# Antibody variants against a Streptosporangiales globin

A loop proline, which meets residues from both chains of the starting antibody, is the most distinctive feature of this site. The target is a globin domain-containing protein from Streptosporangiales, and the binder is an Fv that covers this loop and the neighbouring helices.

Target sequence: MNPQLLKENFALVAGNGDDVAAYFYADLFERDPALRPMFPASMAKQHEMLLTALTQIVGLVDNVPDLVPYLQDLGRRHRGYGVTDDHYPVVGASLLATLRHFSGPEWDETLEQDWSAAYGVVADTMAAAGREG

Starting design: VH: EVQLVQSGAEVKKPGSSVKVSCKASGGTFSSSAVSWVRQAPGQGLEWMGVIRRRYRTTNYAQKFQGRVTITADESTSTAYMELSSLRSEDTAVYYCARRVRLRGRGSRIFYWGQGTLVTVSS VL: NFMLTQPHSVSESPGKTVTISCTRSSGDISDAPVQWYQQRPGSAPTTVIYDNKKRPSGVPDRFSGSIDSSSNSASLTISGLKTEDEADYYCQSYDFDAKVYVFGGGTKLTVL

Backbone model:
């Protein structure tokens, strides 16, 4: 996993602003419509929270001592919202589809592998912390 | 302001090769992909291939695999497309198109060169 | 690999609205962003819509783009048609599996 590659790709993607979050949630709810009732009718706050969390995680991807506590706290909060271990795979699929969409032709097998690996670590850390609560 | 200036028109014999240049000014050149697209008379746009400058990787449309070579010279901000074993059906206008990051945005859009007419005739 | 299908030609009167469709043959139109190019006779293409619906600086707001997942298509809509809008219009997307750009066949817009 190459932290610099992830940071550079995310900078490209994040420049699309709220459209990134809008795409992610539309794709997520298409993959698993049962998730939609877990969210409010207005998604503006959720878009902002998603973009903030992604920005923090990518910013810390090369700083494991700070990243792990952040992910543990995030995982505990999501368990409190009703998120279960089974939700993380579908969220990951939607996140990768979103990154691919906004990356366009810059997307390749290396980016896919690195993002998949990073998400695996993120999801495992968050799920483990959530089970503790 | 992005400008792409291509080399001039060429007349070629069947079986020969042509190399078209595309010089860029403005924008960020080092991180952009450069594509080549052609248009036969009265026909639509046909993508030929791309060079991704950051990784120096190329990808070509299957139709042109083995005949097209796309290169770039970073020191002169110039991309090149060479098409070999020319046939009469290769008569077309050849465009370069560069993805350029818009200032203050993450999106990149194509800016097109003026086109280079290549005529293949005996 | 997928294809993008456009009507061969469309025509409409000045001041009216025209919509040009771009239908993806396989896979999801939403998988990759769609661009639209305008090409006047004898000229290079220019971008009028990128990322499905965004306009570059200098493109009038009477140009708009949209995506319809149910018909697996993108659309370019031009309102308040002017004679200067008479041109060929191409949609374009990207095939992530084949790693190629895909262009529609083009639509000739006539403003009568």
């Amino acid at each position: 996993m190459n932290p610099q590659l992830l940071k550079e790709n995310f900078a490209l993607v994040a420049g699309n602003g709220d459209d990134v979050a809008a795409y992610f949630y539309a794709d997520l709810f298409e993959r698993d419509p049962a998730l939609r009732p877990m969210f409010p009718a207005s998604m503006a706050k959720q878009h902002e929270m998603l973009l903030t969390a992604l920005t923090q995680i990518v910013g810390l991807v090369d700083n494991v001592p700070d990243l792990v506590p952040y992910l543990q706290d995030l995982g505990r909060r999501h368990r409190g919202y009703g998120v279960t271990d089974d939700h993380y795979p579908v969220v990951g699929a939607s996140l990768l589809a979103t990154l691919r969409h906004f990356s366009g032709p810059e997307w390749d097998e290396t980016l896919e592998q690195d993002w998949s690996a990073a998400y695996g670590v993120v999801a495992d850390t968050m799920a483990a912390a959530g089970r503790e609560g | 302001e992005v400008q792409l200036v291509q080399s001039g028109a060429e007349v070629k014999k069947p079986g020969s090769s042509v190399k078209v240049s595309c010089k860029a000014s403005g924008g960020t050149f080092s991180s952009s992909a450069v594509s080549w697209v052609r248009q036969a008379p009265g026909q639509g746009l046909e993508w030929m291939g791309v060079i991704r400058r950051r990784y120096r990787t190329t990808n070509y449309a299957q139709k042109f695999q083995g005949r097209v070579t796309i290169t770039a010279d970073e020191s002169t901000s110039t991309a090149y497309m060479e098409l070999s074993s020319l046939r009469s059906e290769d008569t077309a206008v050849y465009y370069c198109a560069r993805r350029v990051r818009l200032r203050g945005r993450g999106s990149r859009i194509f800016y097109w060169g003026q086109g280079t007419l290549v005529t293949v005739s005996s | 690999n997928f294809m993008l299908t456009q009507p061969h030609s469309v025509s409409e009167s000045p001041g009216k609205t025209v919509t040009i469709s771009c239908t993806r043959s396989s896979g999801d139109i939403s998988d990759a962003p769609v661009q639209w190019y305008q090409q006047r006779p004898g000229s290079a293409p220019t971008t009028v819509i990128y990322d499905n619906k965004k306009r570059p600086s200098g493109v009038p707001d009477r140009f708009s783009g949209s995506i319809d997942s149910s018909s697996n298509s993108a659309s370019l809509t031009i309102s308040g048609l002017k004679t200067e809008d008479e041109a060929d219009y191409y949609c374009q997307s990207y095939d992530f599996d084949a790693k190629v750009y895909v262009f529609g066949g083009g639509t000739k817009l006539t403003v009568l």

All structures and binding outcomes here come from computed models of the complex, not from measurement. Binder residues are labelled VH or VL and numbered sequentially along each chain. Each mutant is built on and compared with the working design, the best one so far.

## 1. VL Y101F

In short, VL Y101F is predicted to improve binding. Both tyrosine and phenylalanine at this CDR-L3 position rest against target P105, so that contact does not need the hydroxyl. Elsewhere, VH R54 gains packing with target L5, and VH R99 forms a salt bridge with target E106. Removing the hydroxyl may let the interface settle more closely around the loop. The edit is kept.

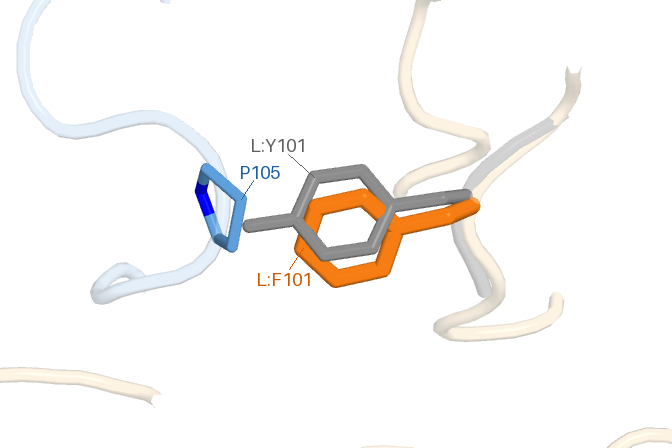
VL Y101F beside target P105, with the old side chain in gray, the new one in orange and the target residue in blue. Each close-up shows one of several predicted models, with close polar atoms joined by dashes; the text goes by what most predictions agree on, which may be fewer bonds.

## 2. VH R108Y and VL S30D

In the mutant with VH R108Y and VL S30D, predicted recognition of the target is far poorer than in the working design. Beforehand, the CDR-H3 arginine lies against target L12 and E106, and the CDR-L1 serine makes backbone hydrogen bonds with target Y23 and H101. The mutant cannot be placed reliably on the target, so its contacts are unknown and neither edit can be blamed alone. Both are dropped.

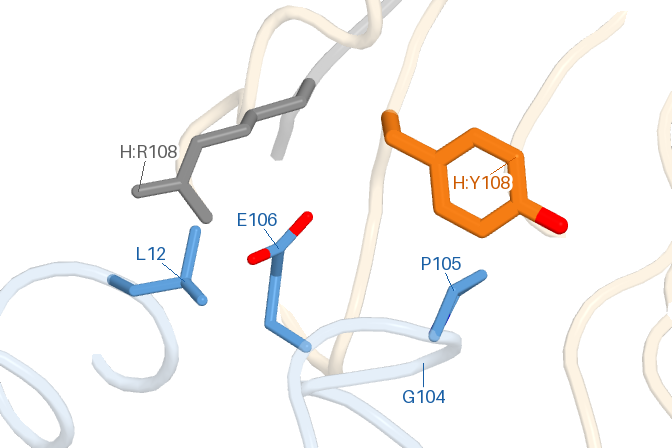
VH R108Y, with the mutant laid onto the earlier design's pose, near target L12, G104, P105 and E106.

## 3. VL N52Y

VL N52Y is predicted to render the antibody a weaker binder. The CDR-L2 asparagine only grazes target H101, whereas tyrosine packs against it. VL F96 also reaches that histidine, and VH R52 and T57 engage target D108, but VH R99 loses its salt bridge with target E106. The larger ring may shift the binder at a cost that the added contacts do not repay. Asparagine stays.

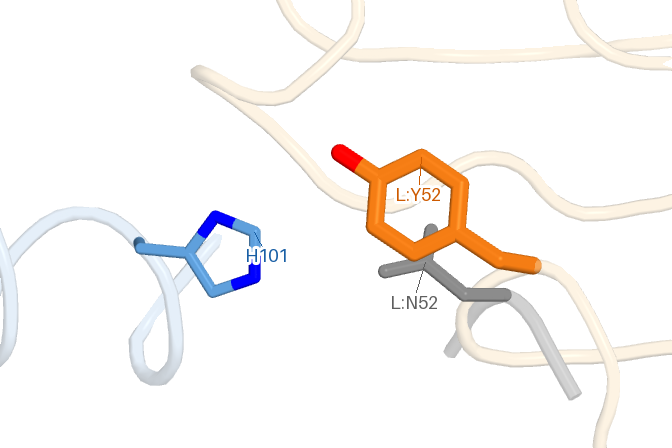
VL N52Y beside target H101.

## 4. VH R53G and VL P33L

Between the working design and the mutant with VH R53G and VL P33L, the better predicted binder is the mutant. VH position 53, in CDR-H2, has no consistent target contact with either residue. In CDR-L1, proline contacts target H101, while leucine spans both H101 and F102. The salt bridge from VL D31 to target R100 is lost. Broader nonpolar packing is a plausible reason for the gain, although the two edits are not tested separately. Both are carried forward.

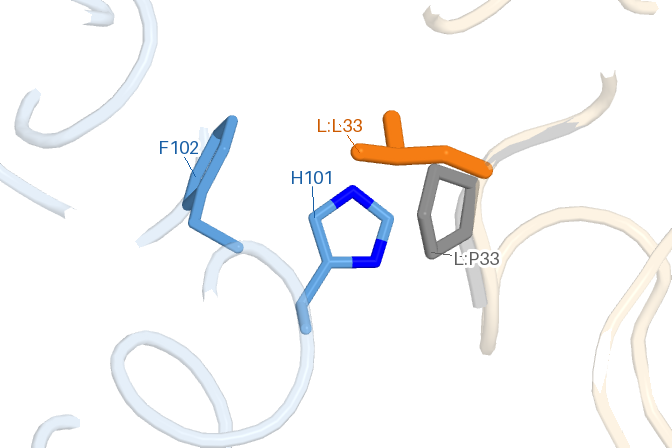
VL P33L with target H101 and F102.

## 5. VL A32E

The binder carrying VL A32E is predicted to underperform the working design by a wide margin. The CDR-L1 alanine sits at the edge of target H101, and the glutamate mutant yields no dependable model of the complex. There may be too little room here for a long, charged side chain. The edit is discarded.

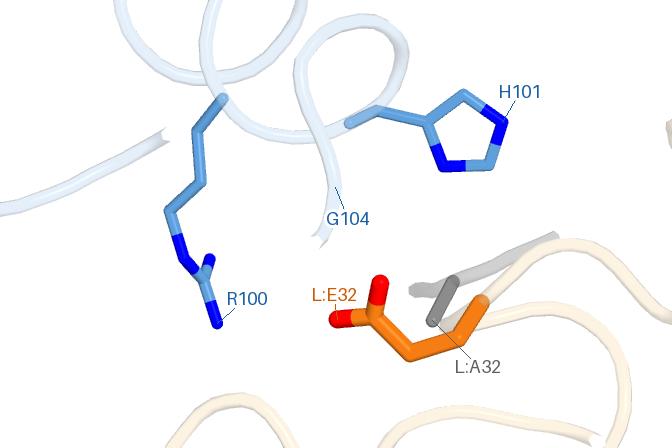
VL A32E near target R100, H101 and G104.

## 6. VL L33Y

Introducing VL L33Y gives a steep decline in predicted binding. Tyrosine keeps the contact with target F102 and adds a hydrogen bond to target N16, but gives up target H101. Although VL D31 regains its salt bridge with target R100, VH R99, VH R108 and VL Y94 lose contacts with target S103, L12 and G104, respectively. The ring is perhaps too bulky for a space that suits leucine, which is retained.

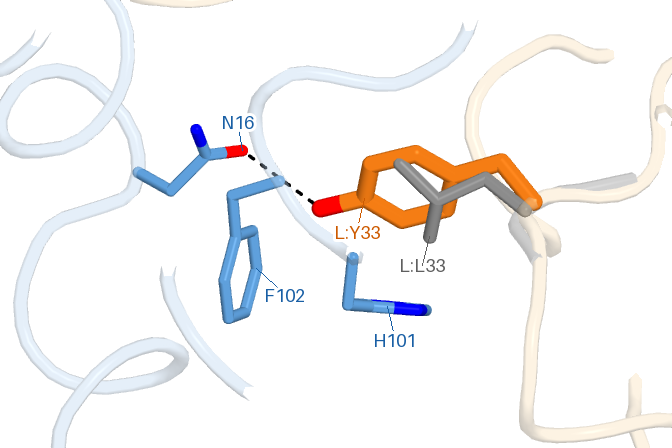
VL L33Y with target N16, H101 and F102.

## 7. VL F96V

For VL F96V, the prediction is much worse binding. The CDR-L3 phenylalanine lies across target R100, G104 and W107, where a helix gives way to the loop. With valine, no reliable bound arrangement emerges. A short, branched side chain probably cannot cover the same surface, and the edit is dropped.

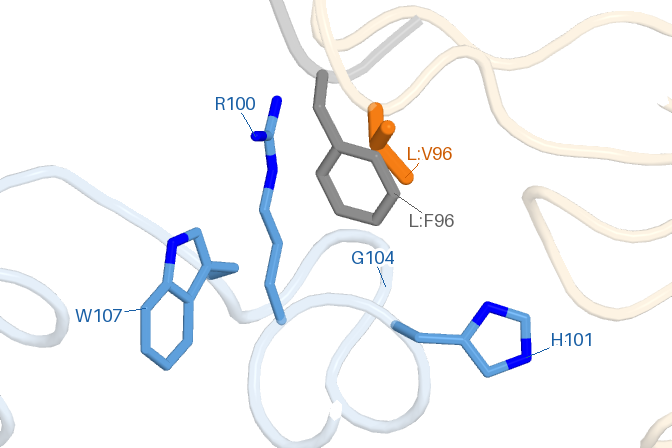
VL F96V near target R100, H101, G104 and W107.

## 8. VH G53Y and VH R108L

With VH G53Y and VH R108L, modelled recognition of the target is poorer than in the working design. The tyrosine, like the glycine it replaces, finds no lasting contact. Leucine packs against target L12 and E106 but cannot reproduce the arginine's salt bridge to the latter. Elsewhere, VH Y55 reaches target D108 and VL D31 pairs with target R100, while VH R99 loses its hydrogen bond to the backbone of target S103. The missing charge may explain the decline, but its effect is not isolated. Neither edit is kept.

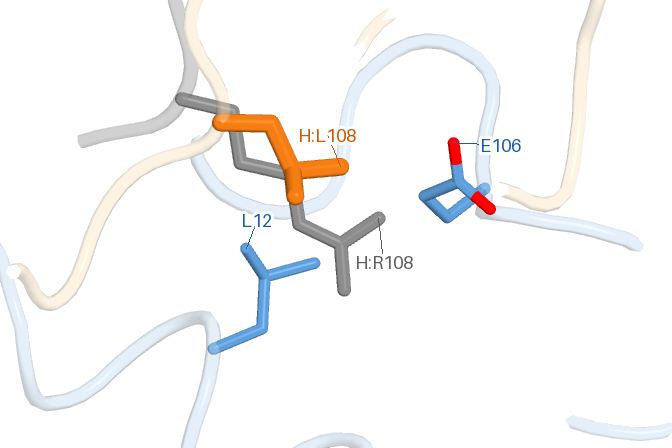
VH R108L with target L12 and E106.

## 9. VH R101K

VH R101K leaves the antibody neither stronger nor weaker in predicted binding. The CDR-H3 arginine donates a hydrogen bond to the backbone of target A11, whereas lysine makes no persistent contact. That bond therefore appears dispensable. The working design is unchanged.

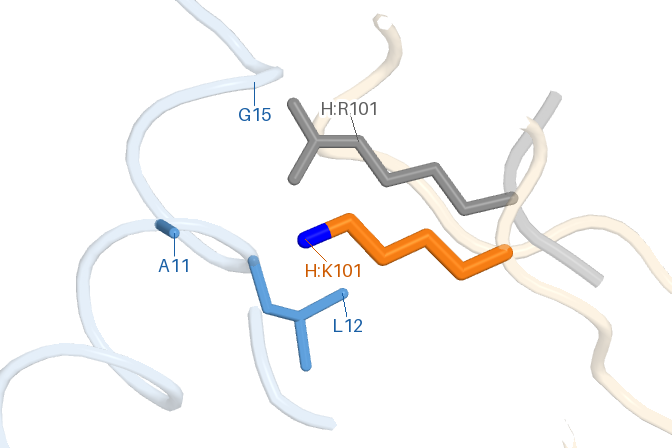
VH R101K near target A11, L12 and G15.

## 10. VH S107Y

Of the working design and the VH S107Y mutant, neither is predicted to be the better binder. The CDR-H3 serine brushes target G15 and N16, and tyrosine touches target L12 and G15 just as lightly. The position seems to tolerate a large ring without making use of it. Serine stays.

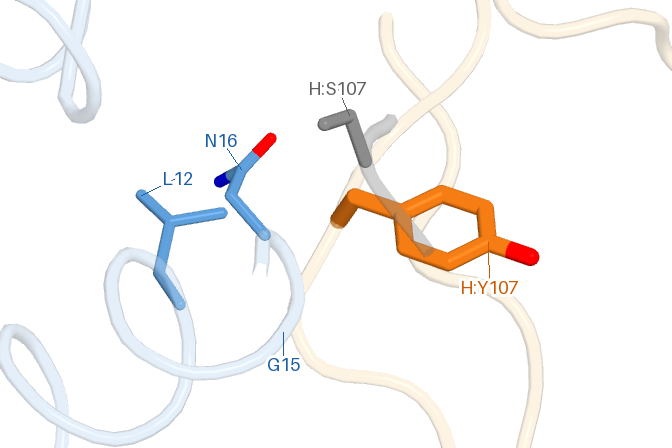
VH S107Y near target L12, G15 and N16.

## 11. VH G53Y and VL F96T

Carrying VH G53Y and VL F96T, the antibody is expected to fall far short of the working design in binding. The glycine has no regular target contact to lose, but threonine removes the ring that covers target R100, G104 and W107. The mutant's placement is too uncertain to assign new contacts. The result resembles that of VL F96V, though the VH edit may contribute. Both edits are discarded.

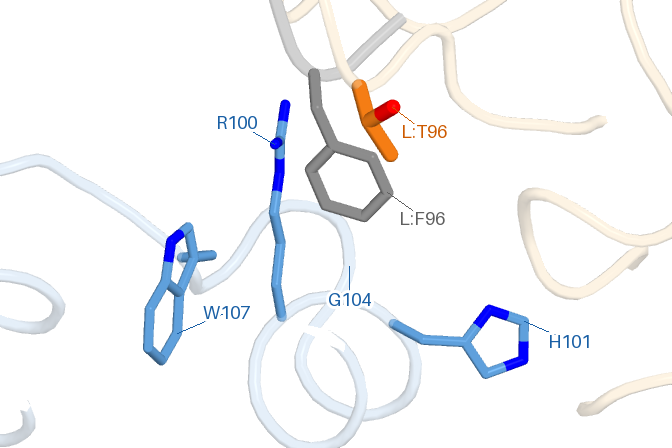
VL F96T near target R100, H101, G104 and W107.

## 12. VH R54K

Introducing VH R54K produces no appreciable shift in computed binding. The CDR-H2 arginine lies along target L5 and forms a salt bridge with target E8, while lysine only just reaches that glutamate. These contacts may add little, or a nearby positive charge may suffice. Arginine is retained.

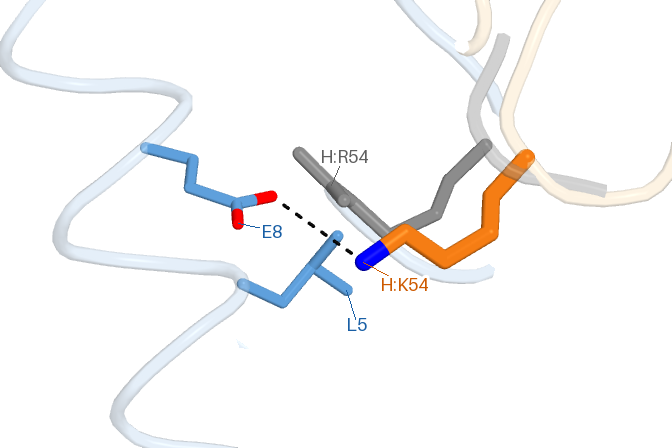
VH R54K with target L5 and E8.

## 13. VL F96L

The predicted result for VL F96L is much weaker binding. Leucine still packs against target R100 and G104 and adds a backbone hydrogen bond with R100, which also gains a salt bridge from VL D97. However, the contact with target W107 disappears. Hydrophobicity alone seems insufficient without the reach and flat face of the ring. The edit is not kept.

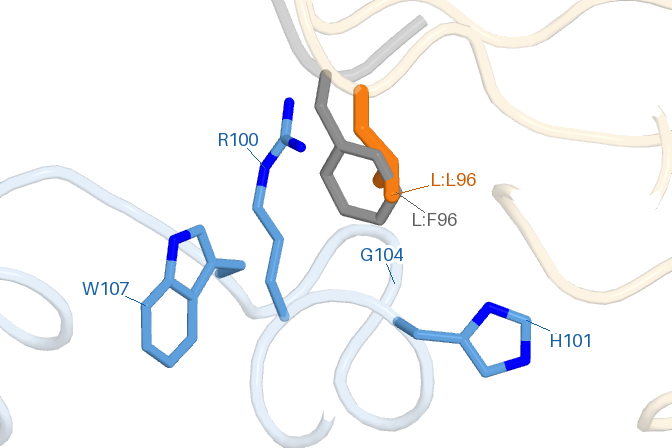
VL F96L with target R100, H101, G104 and W107.

## 14. VH R108I and VL F96R

In the mutant combining VH R108I and VL F96R, computed recognition is far poorer than in the working design. Isoleucine removes the charge that pairs with target E106, and the new arginine replaces an aromatic ring with a positive charge near target R100. Either change could be costly, but no trustworthy complex is obtained to show how. Both are dropped.

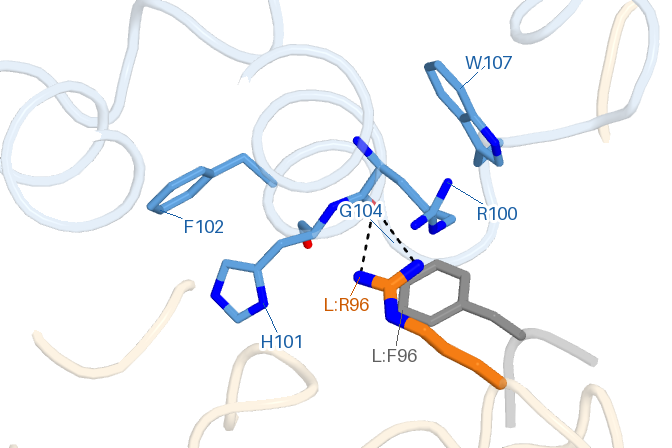
VL F96R near target R100, H101, F102, G104 and W107.

## 15. VL F96N

VL F96N makes the antibody a far weaker binder in the models. Asparagine contacts target R100 through packing and a backbone hydrogen bond, but no longer covers target G104 or W107. VL D97 gains a salt bridge to target R100, while VL K99 brings a like charge close to it and VL S30 loses its backbone hydrogen bond with target H101. A small polar group apparently cannot replace the ring's packing. Phenylalanine stays.

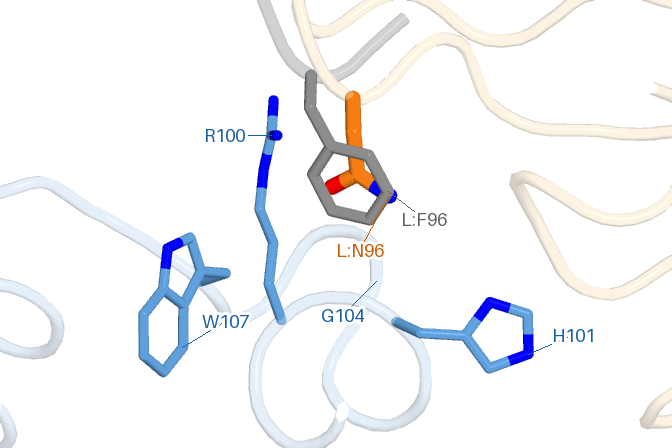
VL F96N with target R100, H101, G104 and W107.

## 16. VH G106N

Introducing VH G106N brings an improvement in predicted binding. The CDR-H3 glycine shares a backbone-to-backbone hydrogen bond with target G15, whereas asparagine packs against target L12. VH R108 exchanges its own packing on that leucine for a hydrogen bond to its backbone, and now lies against target G15 and N16. VH R99 loses contact with target P105, and VL S30 loses its backbone hydrogen bond with target H101. The gain may reflect a reseating of CDR-H3 more than any single contact. The edit is kept.

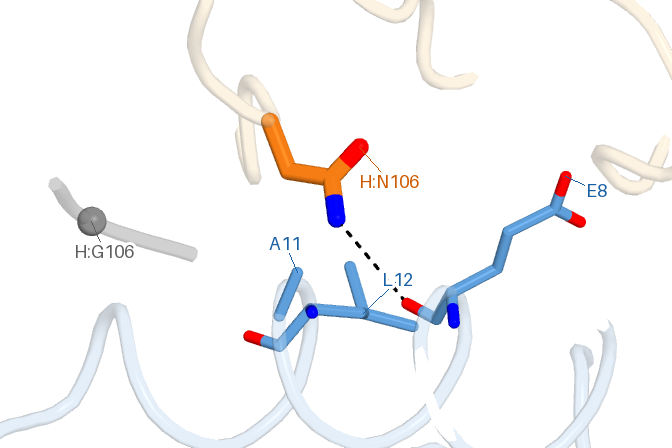
VH G106N, with the old binder laid onto the new pose, near target E8, A11 and L12.

## The best design

The best design overall carries VH R53G, VH G106N, VL P33L and VL Y101F. It is predicted to bind far better than the starting design, and its interface is modelled with confidence.

Final sequence: VH: EVQLVQSGAEVKKPGSSVKVSCKASGGTFSSSAVSWVRQAPGQGLEWMGVIRGRYRTTNYAQKFQGRVTITADESTSTAYMELSSLRSEDTAVYYCARRVRLRGRNSRIFYWGQGTLVTVSS VL: NFMLTQPHSVSESPGKTVTISCTRSSGDISDALVQWYQQRPGSAPTTVIYDNKKRPSGVPDRFSGSIDSSSNSASLTISGLKTEDEADYYCQSYDFDAKVFVFGGGTKLTVL

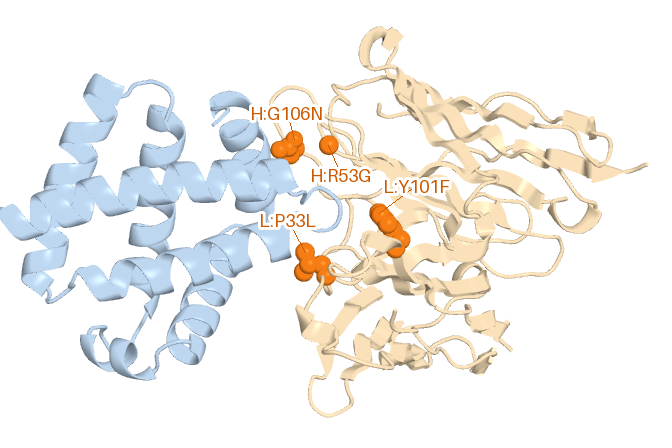
The whole final complex, with the target in pale blue, the binder in pale orange and the side chains that differ from the start as orange spheres.

## What this target wants from a binder

The predictions favor closely fitted nonpolar side chains over the target stretch from R100 to W107. The clearest preference is for phenylalanine at VL 96, where valine, leucine and asparagine each sharply reduce predicted binding. VL F101 and VL Y94 supply aromatic packing on target P105, and VL L33 fits against target H101 and F102.

Around target L12, G15 and N16, the models favor asparagine over glycine at VH 106. They also support keeping arginine at VH 108, although it is only ever replaced alongside another edit. Salt bridges from VL K53 and K54 to target D19, and from VL K99 to target E109, are present but untested. Lysine at VH 54 or 101 and tyrosine at VH 107 make little predicted difference.

The predictions argue against glutamate at VL 32, tyrosine at VL 33 or 52, and giving up the ring at VL 96, even where new hydrogen bonds or salt bridges appear in exchange.